# A minibinder against a Streptomyces GAF domain

The surface this binder covers is a largely hydrophobic stretch of a GAF domain-containing protein from Streptomyces, made up of two β-strands and a neighbouring helix. The 68-residue binder lays its own strand between the target's two and brings a pair of helices alongside. All structures and binding changes described here are computational predictions, not experimental observations.

Target sequence: MPEPVDAVEMQTALARLRRTSGLPVAFGGLLSDARHARIAELNGAQTSALRGLVISAGSGLGGKAIALARPCAVTDYAASRHISHEYDPAVAAEGLRSVVAVPVVVRRTVRGCCTGRCAHR

Starting binder: DSYLFFFAGEYAEELGKILAQFLNAFFNEFPSSKDKSKARKKFDKKLSKKIRKFLKEQGIDTSSFDDN

The two are predicted to dock like this:
């Protein structure tokens, strides 16, 4: 069973990685049903246009990253022919051009037996 | 559950690969908030080193990034 999501942990990761990377904007959210991510945390954004945006698997850059389960990037979001453009108004309002979407899959980790029953024992 | 992160800016694609490695470690290697707090200083140092190496290869001075 995965640990509950902590907004502070996301805020911390976004702030640290944005500062360390030198990239001006970082944002993200939790995949609440394995197919949708709601943008809940922003760092360095000039507006709130991205907050609350729901990214569906297969749609936009983030949805492509969800579907492929790997990082996906564009050098010019609005001009890319490799993603769908459902989210262009929010992206344009924030002034984003080059963007990478990074999905992080939190695996359930079993370290030996938690209840005395294991696959190998 | 899973997370979706976005990073925007010049070199986002290349930096995103480095960031993906550390994000996966941050959330999968240190499942408790106490463990994550102790581990963050170590991962920040490694992350900064990798990012500085990459940006140096692109001809960008990164000496002040971590102090902002």

Each trial makes its changes in the incumbent, the best binder so far, and is judged against it.

## Trial 1: Leu15→Tyr and Leu19→Lys

Leu15→Tyr with Leu19→Lys is predicted to weaken binding greatly. In the binder's first helix, Leu15 rests on target Leu23 and Leu19 on target Leu17. The variant cannot be placed reliably, but a bulky ring and a charge are plausibly poor substitutes in this greasy patch.

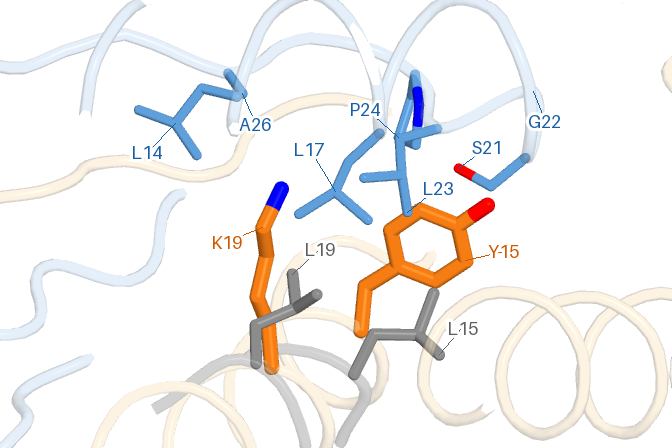
Leu15→Tyr and Leu19→Lys near target Leu17 and Leu23, with old side chains gray, new ones orange and target residues blue. The close-ups each come from a single predicted structure, whose polar contacts are dashed; a bond that most other predictions lack is treated as absent in the text.

## Trial 2: Phe5→Tyr, Ser33→Tyr and Leu47→Asn

Together, Phe5→Tyr, Ser33→Tyr and Leu47→Asn are predicted to be deleterious. On the binder strand, Tyr5 keeps the old contacts with target Met10, Leu14 and Val104, while loop residue Tyr33 settles against target Glu9. Asn47, in the second helix, loses hold of target Leu17. That loss, or a hydroxyl among hydrophobic neighbours at position 5, could explain the cost.

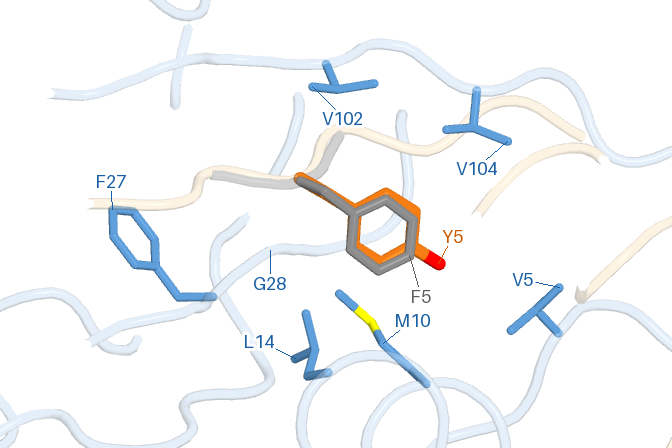
Phe5→Tyr beside target Met10, Leu14 and Val104.

## Trial 3: Phe5→Val and Asp66→Pro

The pairing of Phe5→Val and Asp66→Pro is predicted to be neutral, so the incumbent stays. Val5 retains the backbone hydrogen bond to target Val102 but no longer reaches Met10, Leu14 or Val104. Position 66, in the binder's tail, had only grazed the target. New contacts elsewhere, including binder Ala20 against target Val102, may compensate for the missing ring.

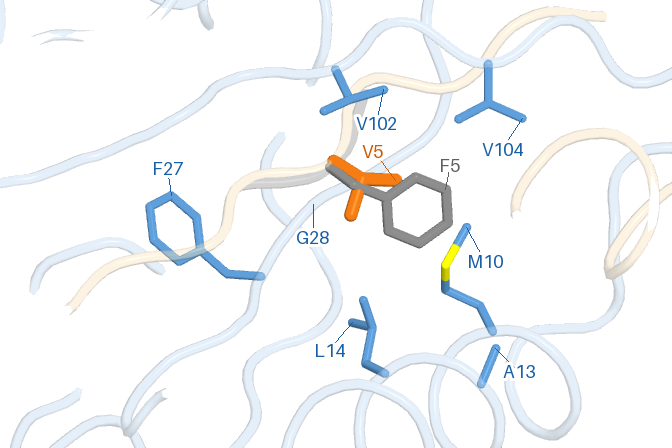
Phe5→Val with target Met10, Leu14, Val102 and Val104.

## Trial 4: Leu23→Asn and Phe65→Ile

Leu23→Asn plus Phe65→Ile is predicted to diminish binding. Binder Leu23, in the first helix, nestles among target Leu17, Val102 and Val104, and the polar asparagine gives up all of these. Ile65 preserves the tail's contact with target Ser21 and Gly22 and adds Thr20, making position 23 the likelier cause.

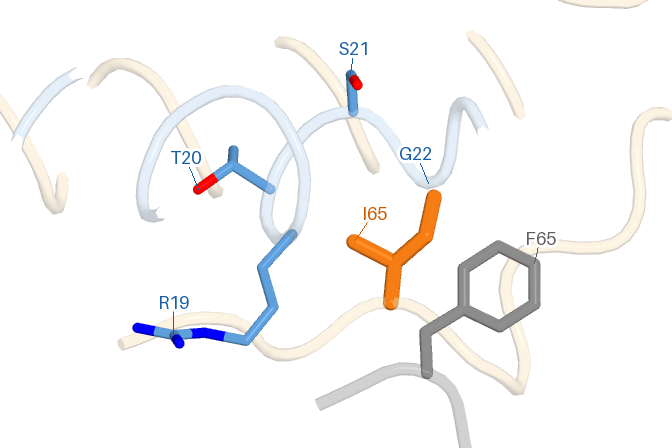
Phe65→Ile beside target Thr20, Ser21 and Gly22.

## Trial 5: Leu4→Asp, Ala12→Pro and Leu23→Phe

A large loss of binding is predicted for Leu4→Asp, Ala12→Pro and Leu23→Phe, and no dependable complex emerges. Binder Leu4 fills a pocket lined by target Ala37, Ile55, Gly62, Ile66 and Pro103, an unpromising home for a carboxylate. Proline could also distort the first helix where it meets target Val99 and Val100, and Phe23 may crowd its neighbours.

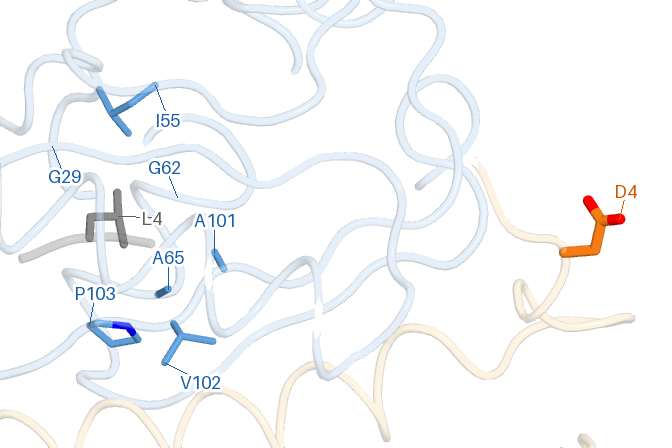
Leu4→Asp, laid onto the earlier design's pose, near target Ile55, Gly62 and Pro103.

## Trial 6: Phe7→Gln and Leu19→Glu

Phe7→Gln with Leu19→Glu is predicted to be strongly deleterious. The binder strand's Phe7 lies among target Leu17, Leu23, Ala26 and Val100, and binder Leu19 also touches Leu17. The variant's position is uncertain, but making both residues polar probably strips the cover from this hydrophobic patch.

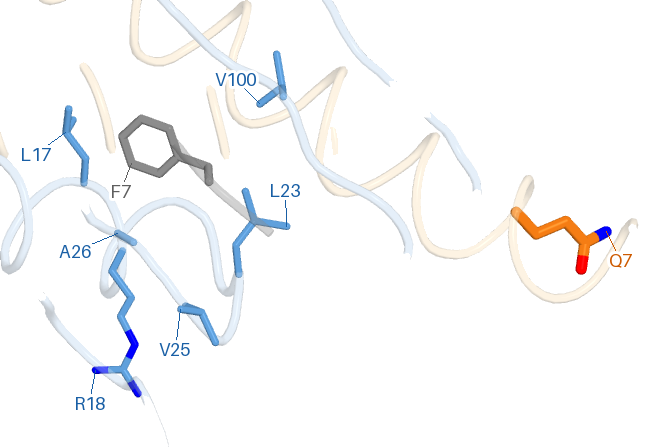
Phe7→Gln, laid onto the earlier design's pose, near target Leu17, Leu23, Ala26 and Val100.

## Trial 7: Asp1→Ser and Asn24→Asp

Asp1→Ser and Asn24→Asp are predicted to strengthen binding, and this variant becomes the incumbent. Asn24, in the first helix, only brushed target Val104 and Val105, whereas Asp24 forms a salt bridge with target Arg107. Ser1 keeps the backbone hydrogen bond to target Val106 but lets go of Leu30. The new charge pair is an attractive explanation, although neither change is tested alone.

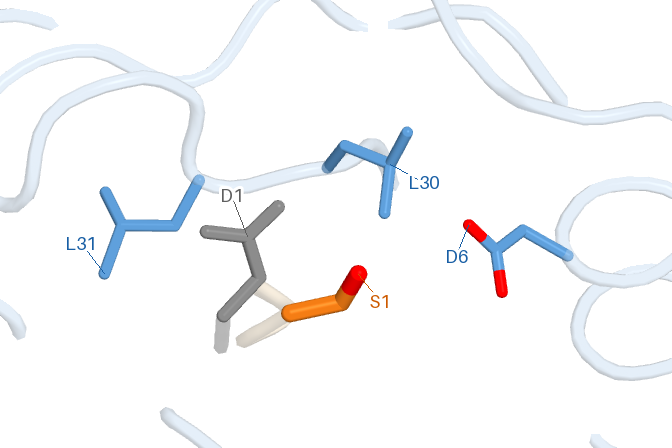
Asp1→Ser near target Asp6, Leu30 and Leu31.

## Trial 8: Phe6→Ser, Phe65→Glu and Asp67→Trp

Combining Phe6→Ser, Phe65→Glu and Asp67→Trp is predicted to diminish binding sharply. Binder Phe6 spans target Phe27, Ile39, Ile55, Gly62, Val99 and Ala101; serine keeps only Phe27, presumably leaving a cavity. In the tail, Glu65 makes no lasting contact, and Trp67 reaches target Thr20 and Ser21 without rescuing the design.

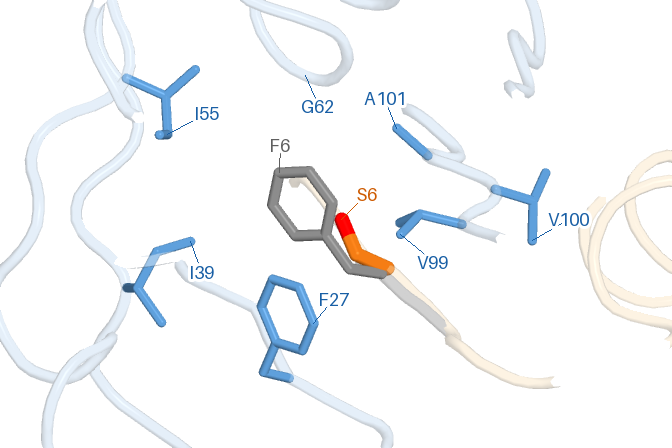
Phe6→Ser among target Phe27, Ile39, Ile55, Val99 and Ala101.

## Trial 9: Ser1→Gln, Phe7→Leu and Ser32→Leu

Ser1→Gln, Phe7→Leu and Ser32→Leu are predicted to weaken binding considerably. Gln1 preserves the backbone bond to target Val106, and Leu32 merely skims target Arg108. Leu7 touches target Leu23, Ala26 and Val100 but loses Leu17. Leucine may be too short here, though so modest a difference in contacts hardly explains so large a drop.

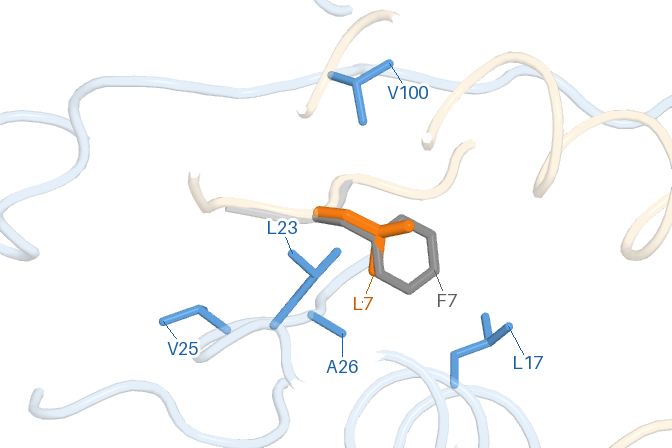
Phe7→Leu with target Leu17, Leu23, Ala26 and Val100.

## Trial 10: Tyr3→Pro, Phe22→Tyr and Ser32→Tyr

The set Tyr3→Pro, Phe22→Tyr and Ser32→Tyr is predicted to be beneficial and is carried forward. At the start of the binder strand, Pro3 gives up target Asp6 and Leu30 but tucks against Val5 and Val104, keeping Met10, Val106 and the backbone bond to Val104. Its compact ring may fit this corner and stiffen the chain. Tyr22 still meets target Leu17, and Tyr32 lightly touches the target's Arg107–Thr109 loop. The individual contributions cannot be separated.

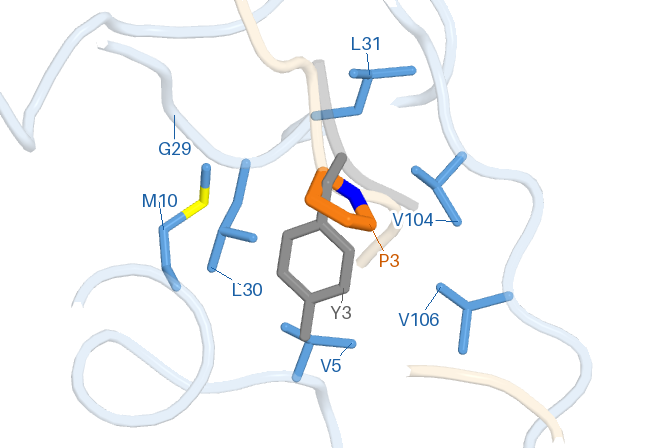
Tyr3→Pro among target Val5, Met10, Val104 and Val106.

## Trial 11: Phe5→Val, Phe7→Leu and Asp66→Pro

Binding is predicted to weaken with Phe5→Val, Phe7→Leu and Asp66→Pro. The strand's backbone bonds survive, but Val5 loses the ring's hydrophobic contacts and Leu7 no longer lies against target Leu17, Val100 or Val102. Pro66 picks up target Arg19. Since the other two changes were neutral together on the starting design, suspicion falls on Leu7.

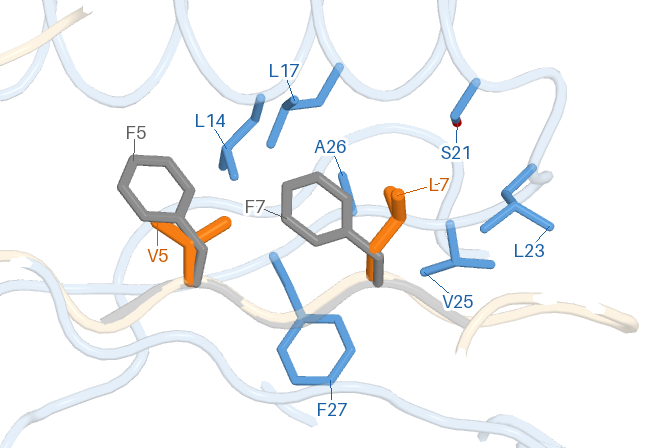
Phe7→Leu and Phe5→Val near target Leu14, Leu17, Leu23 and Ala26.

## Trial 12: Pro3→Trp and Pro31→Trp

Pro3→Trp with Pro31→Trp is predicted to be highly deleterious. Trp3 trades side-chain contact with target Val5 and Val104 for Glu9 and Leu30, and Trp31, in a previously unengaged loop position, also leans on target Glu9. The salt bridge from binder Asp24 to target Arg107 disappears, suggesting that the added bulk disturbs this end of the interface.

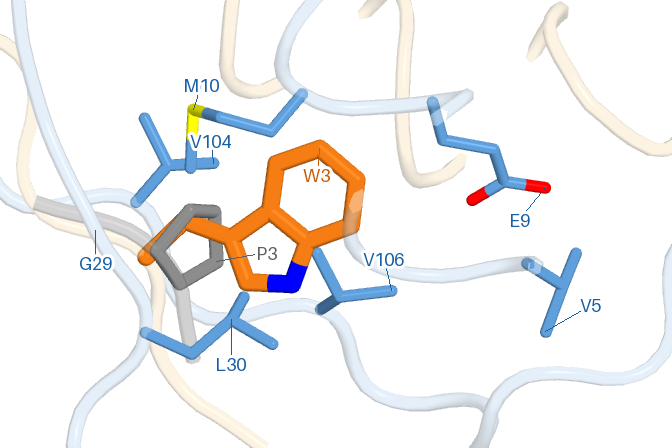
Pro3→Trp beside target Val5, Glu9, Met10 and Leu30.

## Trial 13: Phe5→Val, Glu13→Asp and Asp66→Pro

Phe5→Val, Glu13→Asp and Asp66→Pro are predicted to diminish binding severely, leaving no trustworthy model of the complex. Glu13, in the first helix, had rested on target Ala73. Shortening it while removing the Phe5 ring may be too much at once, but the incumbent has also changed since trial 3, so the cause is unclear.

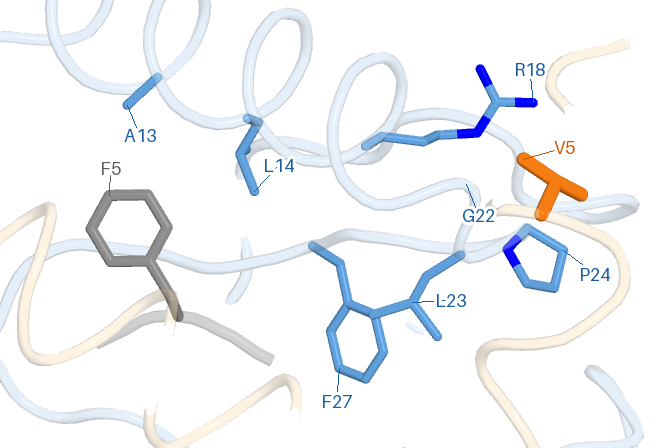
Phe5→Val, laid onto the earlier design's pose, near target Ala13, Leu14 and Phe27.

## Trial 14: Phe7→Leu and Lys56→Arg

For Phe7→Leu with Lys56→Arg, the prediction is much weaker binding, with no settled placement. Lys56 sits in the second helix without a lasting target contact, and arginine keeps its charge. The more probable cause is the loss of the Phe7 ring from between target Leu17, Leu23 and Val100.

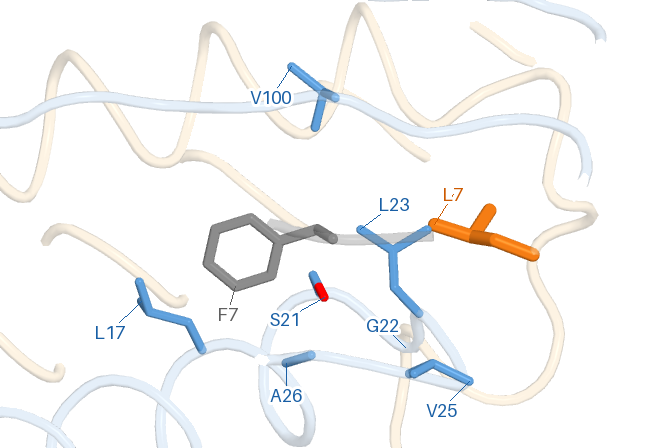
Phe7→Leu, laid onto the earlier design's pose, near target Leu17, Leu23 and Val100.

## Trial 15: Phe5→Val and Phe7→Leu

On their own, Phe5→Val and Phe7→Leu are predicted to be very deleterious. Both lose their backbone bonds to the target: Val5 only grazes the target's C-terminal Ala119–Arg121, and Leu7 finds no stable partner. The rings may help seat the strand. The contacts do not explain why trial 11, which also had Pro66, fared less badly.

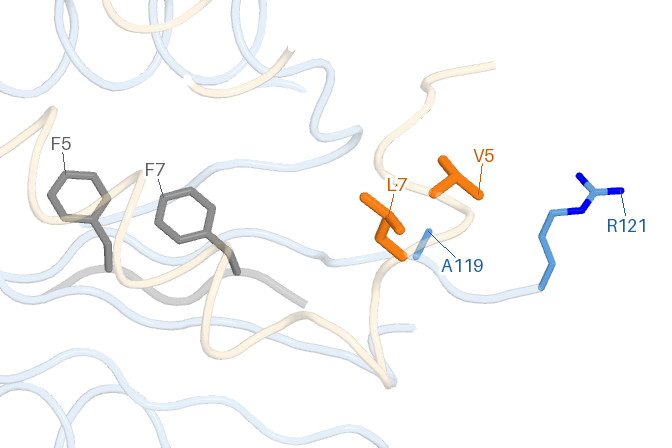
Phe5→Val and Phe7→Leu, with the old binder laid onto the new pose, near target Ala119 and Arg121.

## Trial 16: Glu13→Asp and Asp66→Pro

Glu13→Asp with Asp66→Pro is predicted to leave binding essentially unchanged and is not retained. Asp13 exchanges contact with target Ala73 for hydrogen bonds to Thr75 and Ser98, apparently an even trade, while Pro66 touches target Arg19. Trial 13 differs only in having Val5, so the Phe5 ring does matter in this background.

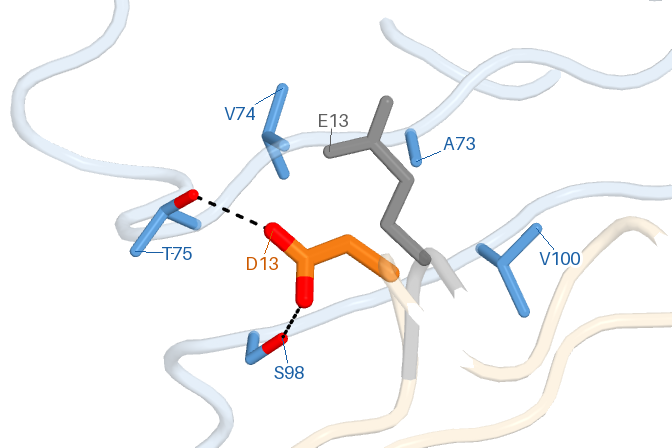
Glu13→Asp near target Ala73, Thr75 and Ser98.

## Trial 17: Glu13→Asp and Ser37→Glu

A steep fall in binding is predicted for Glu13→Asp with Ser37→Glu, and the binder cannot be positioned with any certainty. Asp13 was tolerated alongside Pro66, and Ser37, in the second helix, has no persistent target contact. The contacts offer no explanation.

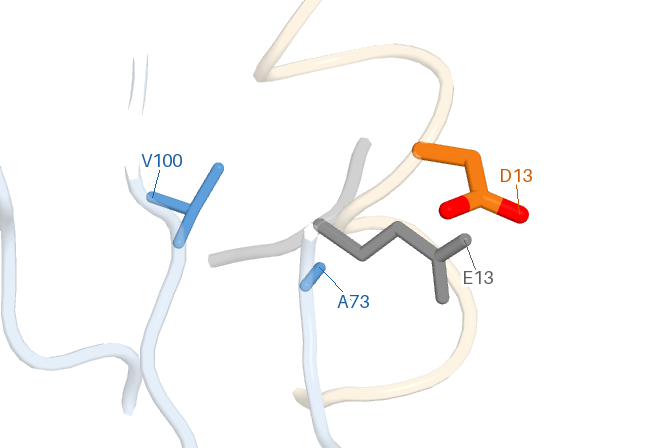
Glu13→Asp beside target Ala73 and Val100.

## Trial 18: Phe5→Val, Phe7→Leu and Glu13→Asp

Phe5→Val, Phe7→Leu and Glu13→Asp together are predicted to weaken binding drastically. No reliable complex forms in the model. As in trial 15, the rings covering target Leu14, Leu17 and Val100 are gone, and Asp13 evidently does not make up for them.

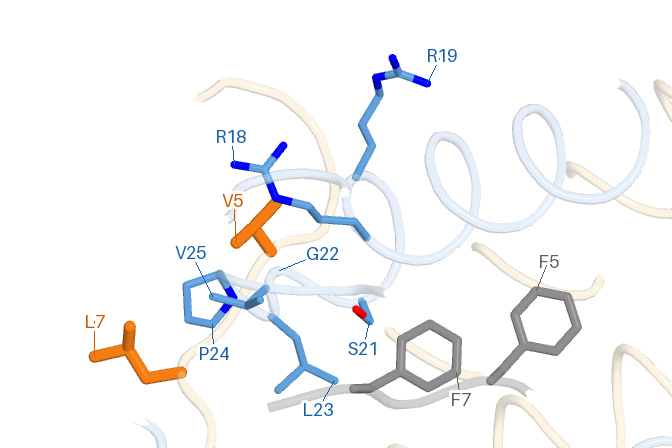
Phe5→Val and Phe7→Leu, laid onto the earlier design's pose, near target Leu23, Pro24 and Val25.

## Trial 19: Phe7→Leu, Glu13→Asp and Leu19→Ile

The combination of Phe7→Leu, Glu13→Asp and Leu19→Ile is predicted to be strongly deleterious. The binder shifts: Leu7 leaves its pocket for target Ala119, Asp13 scarcely reaches target Ala73, and binder Ser2 and Pro3 lose their backbone bonds. Ile19 keeps target Leu17 and exchanges Ser21 for Val102. Again, the strand seems poorly anchored without Phe7.

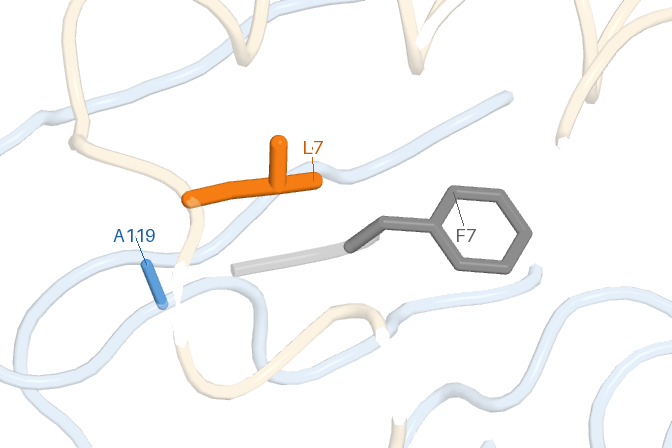
Phe7→Leu, with the old binder laid onto the new pose, near target Ala119.

## The resulting design

The best design is the one from trial 10, carrying Asp1→Ser, Tyr3→Pro, Phe22→Tyr, Asn24→Asp and Ser32→Tyr. Its interface is modelled with confidence, and it is predicted to bind far more strongly than the starting binder.

Final sequence: SSPLFFFAGEYAEELGKILAQYLDAFFNEFPYSKDKSKARKKFDKKLSKKIRKFLKEQGIDTSSFDDN

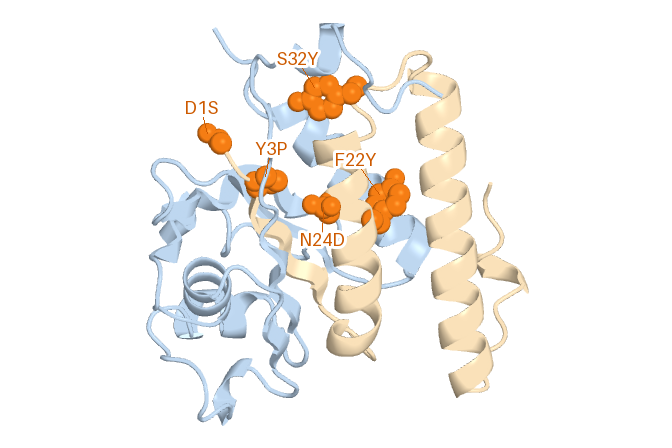
The whole final complex, with the target pale blue, the binder pale orange and side chains that differ from the start shown as orange spheres.

## What this target wants

The predictions favor a binder strand, residues 3 to 8, hydrogen-bonded between the target's Val25–Gly29 and Val100–Val104 strands, with hydrophobic side chains on both faces. On one face, Leu4 and Phe6 fill pockets near target Ile55 and Ile39. On the other, Phe5 covers target Met10 and Leu14, while Phe7 reaches Leu17 and Val100. Every variant lacking Phe7 fares worse, even with leucine, although that position is never changed alone. Phe5 is dispensable in one background and needed in another, so the ring is the safer choice.

Around the strand, the predictions favor leucines at binder positions 15, 19, 23 and 47, covering target Leu17, Leu23 and the nearby valines. Charge is best placed at the rim, where Asp24 pairs with target Arg107 and Asp44 with target Arg16. A compact proline appears to suit position 3.

What they disfavor is polar or charged side chains in the hydrophobic core, smaller replacements for Phe6 and Phe7, and tryptophans at positions 3 and 31 together. Extra tail contacts bring no evident gain. Because all these changes came in groups, the overall pattern is firmer than the verdict on any single residue.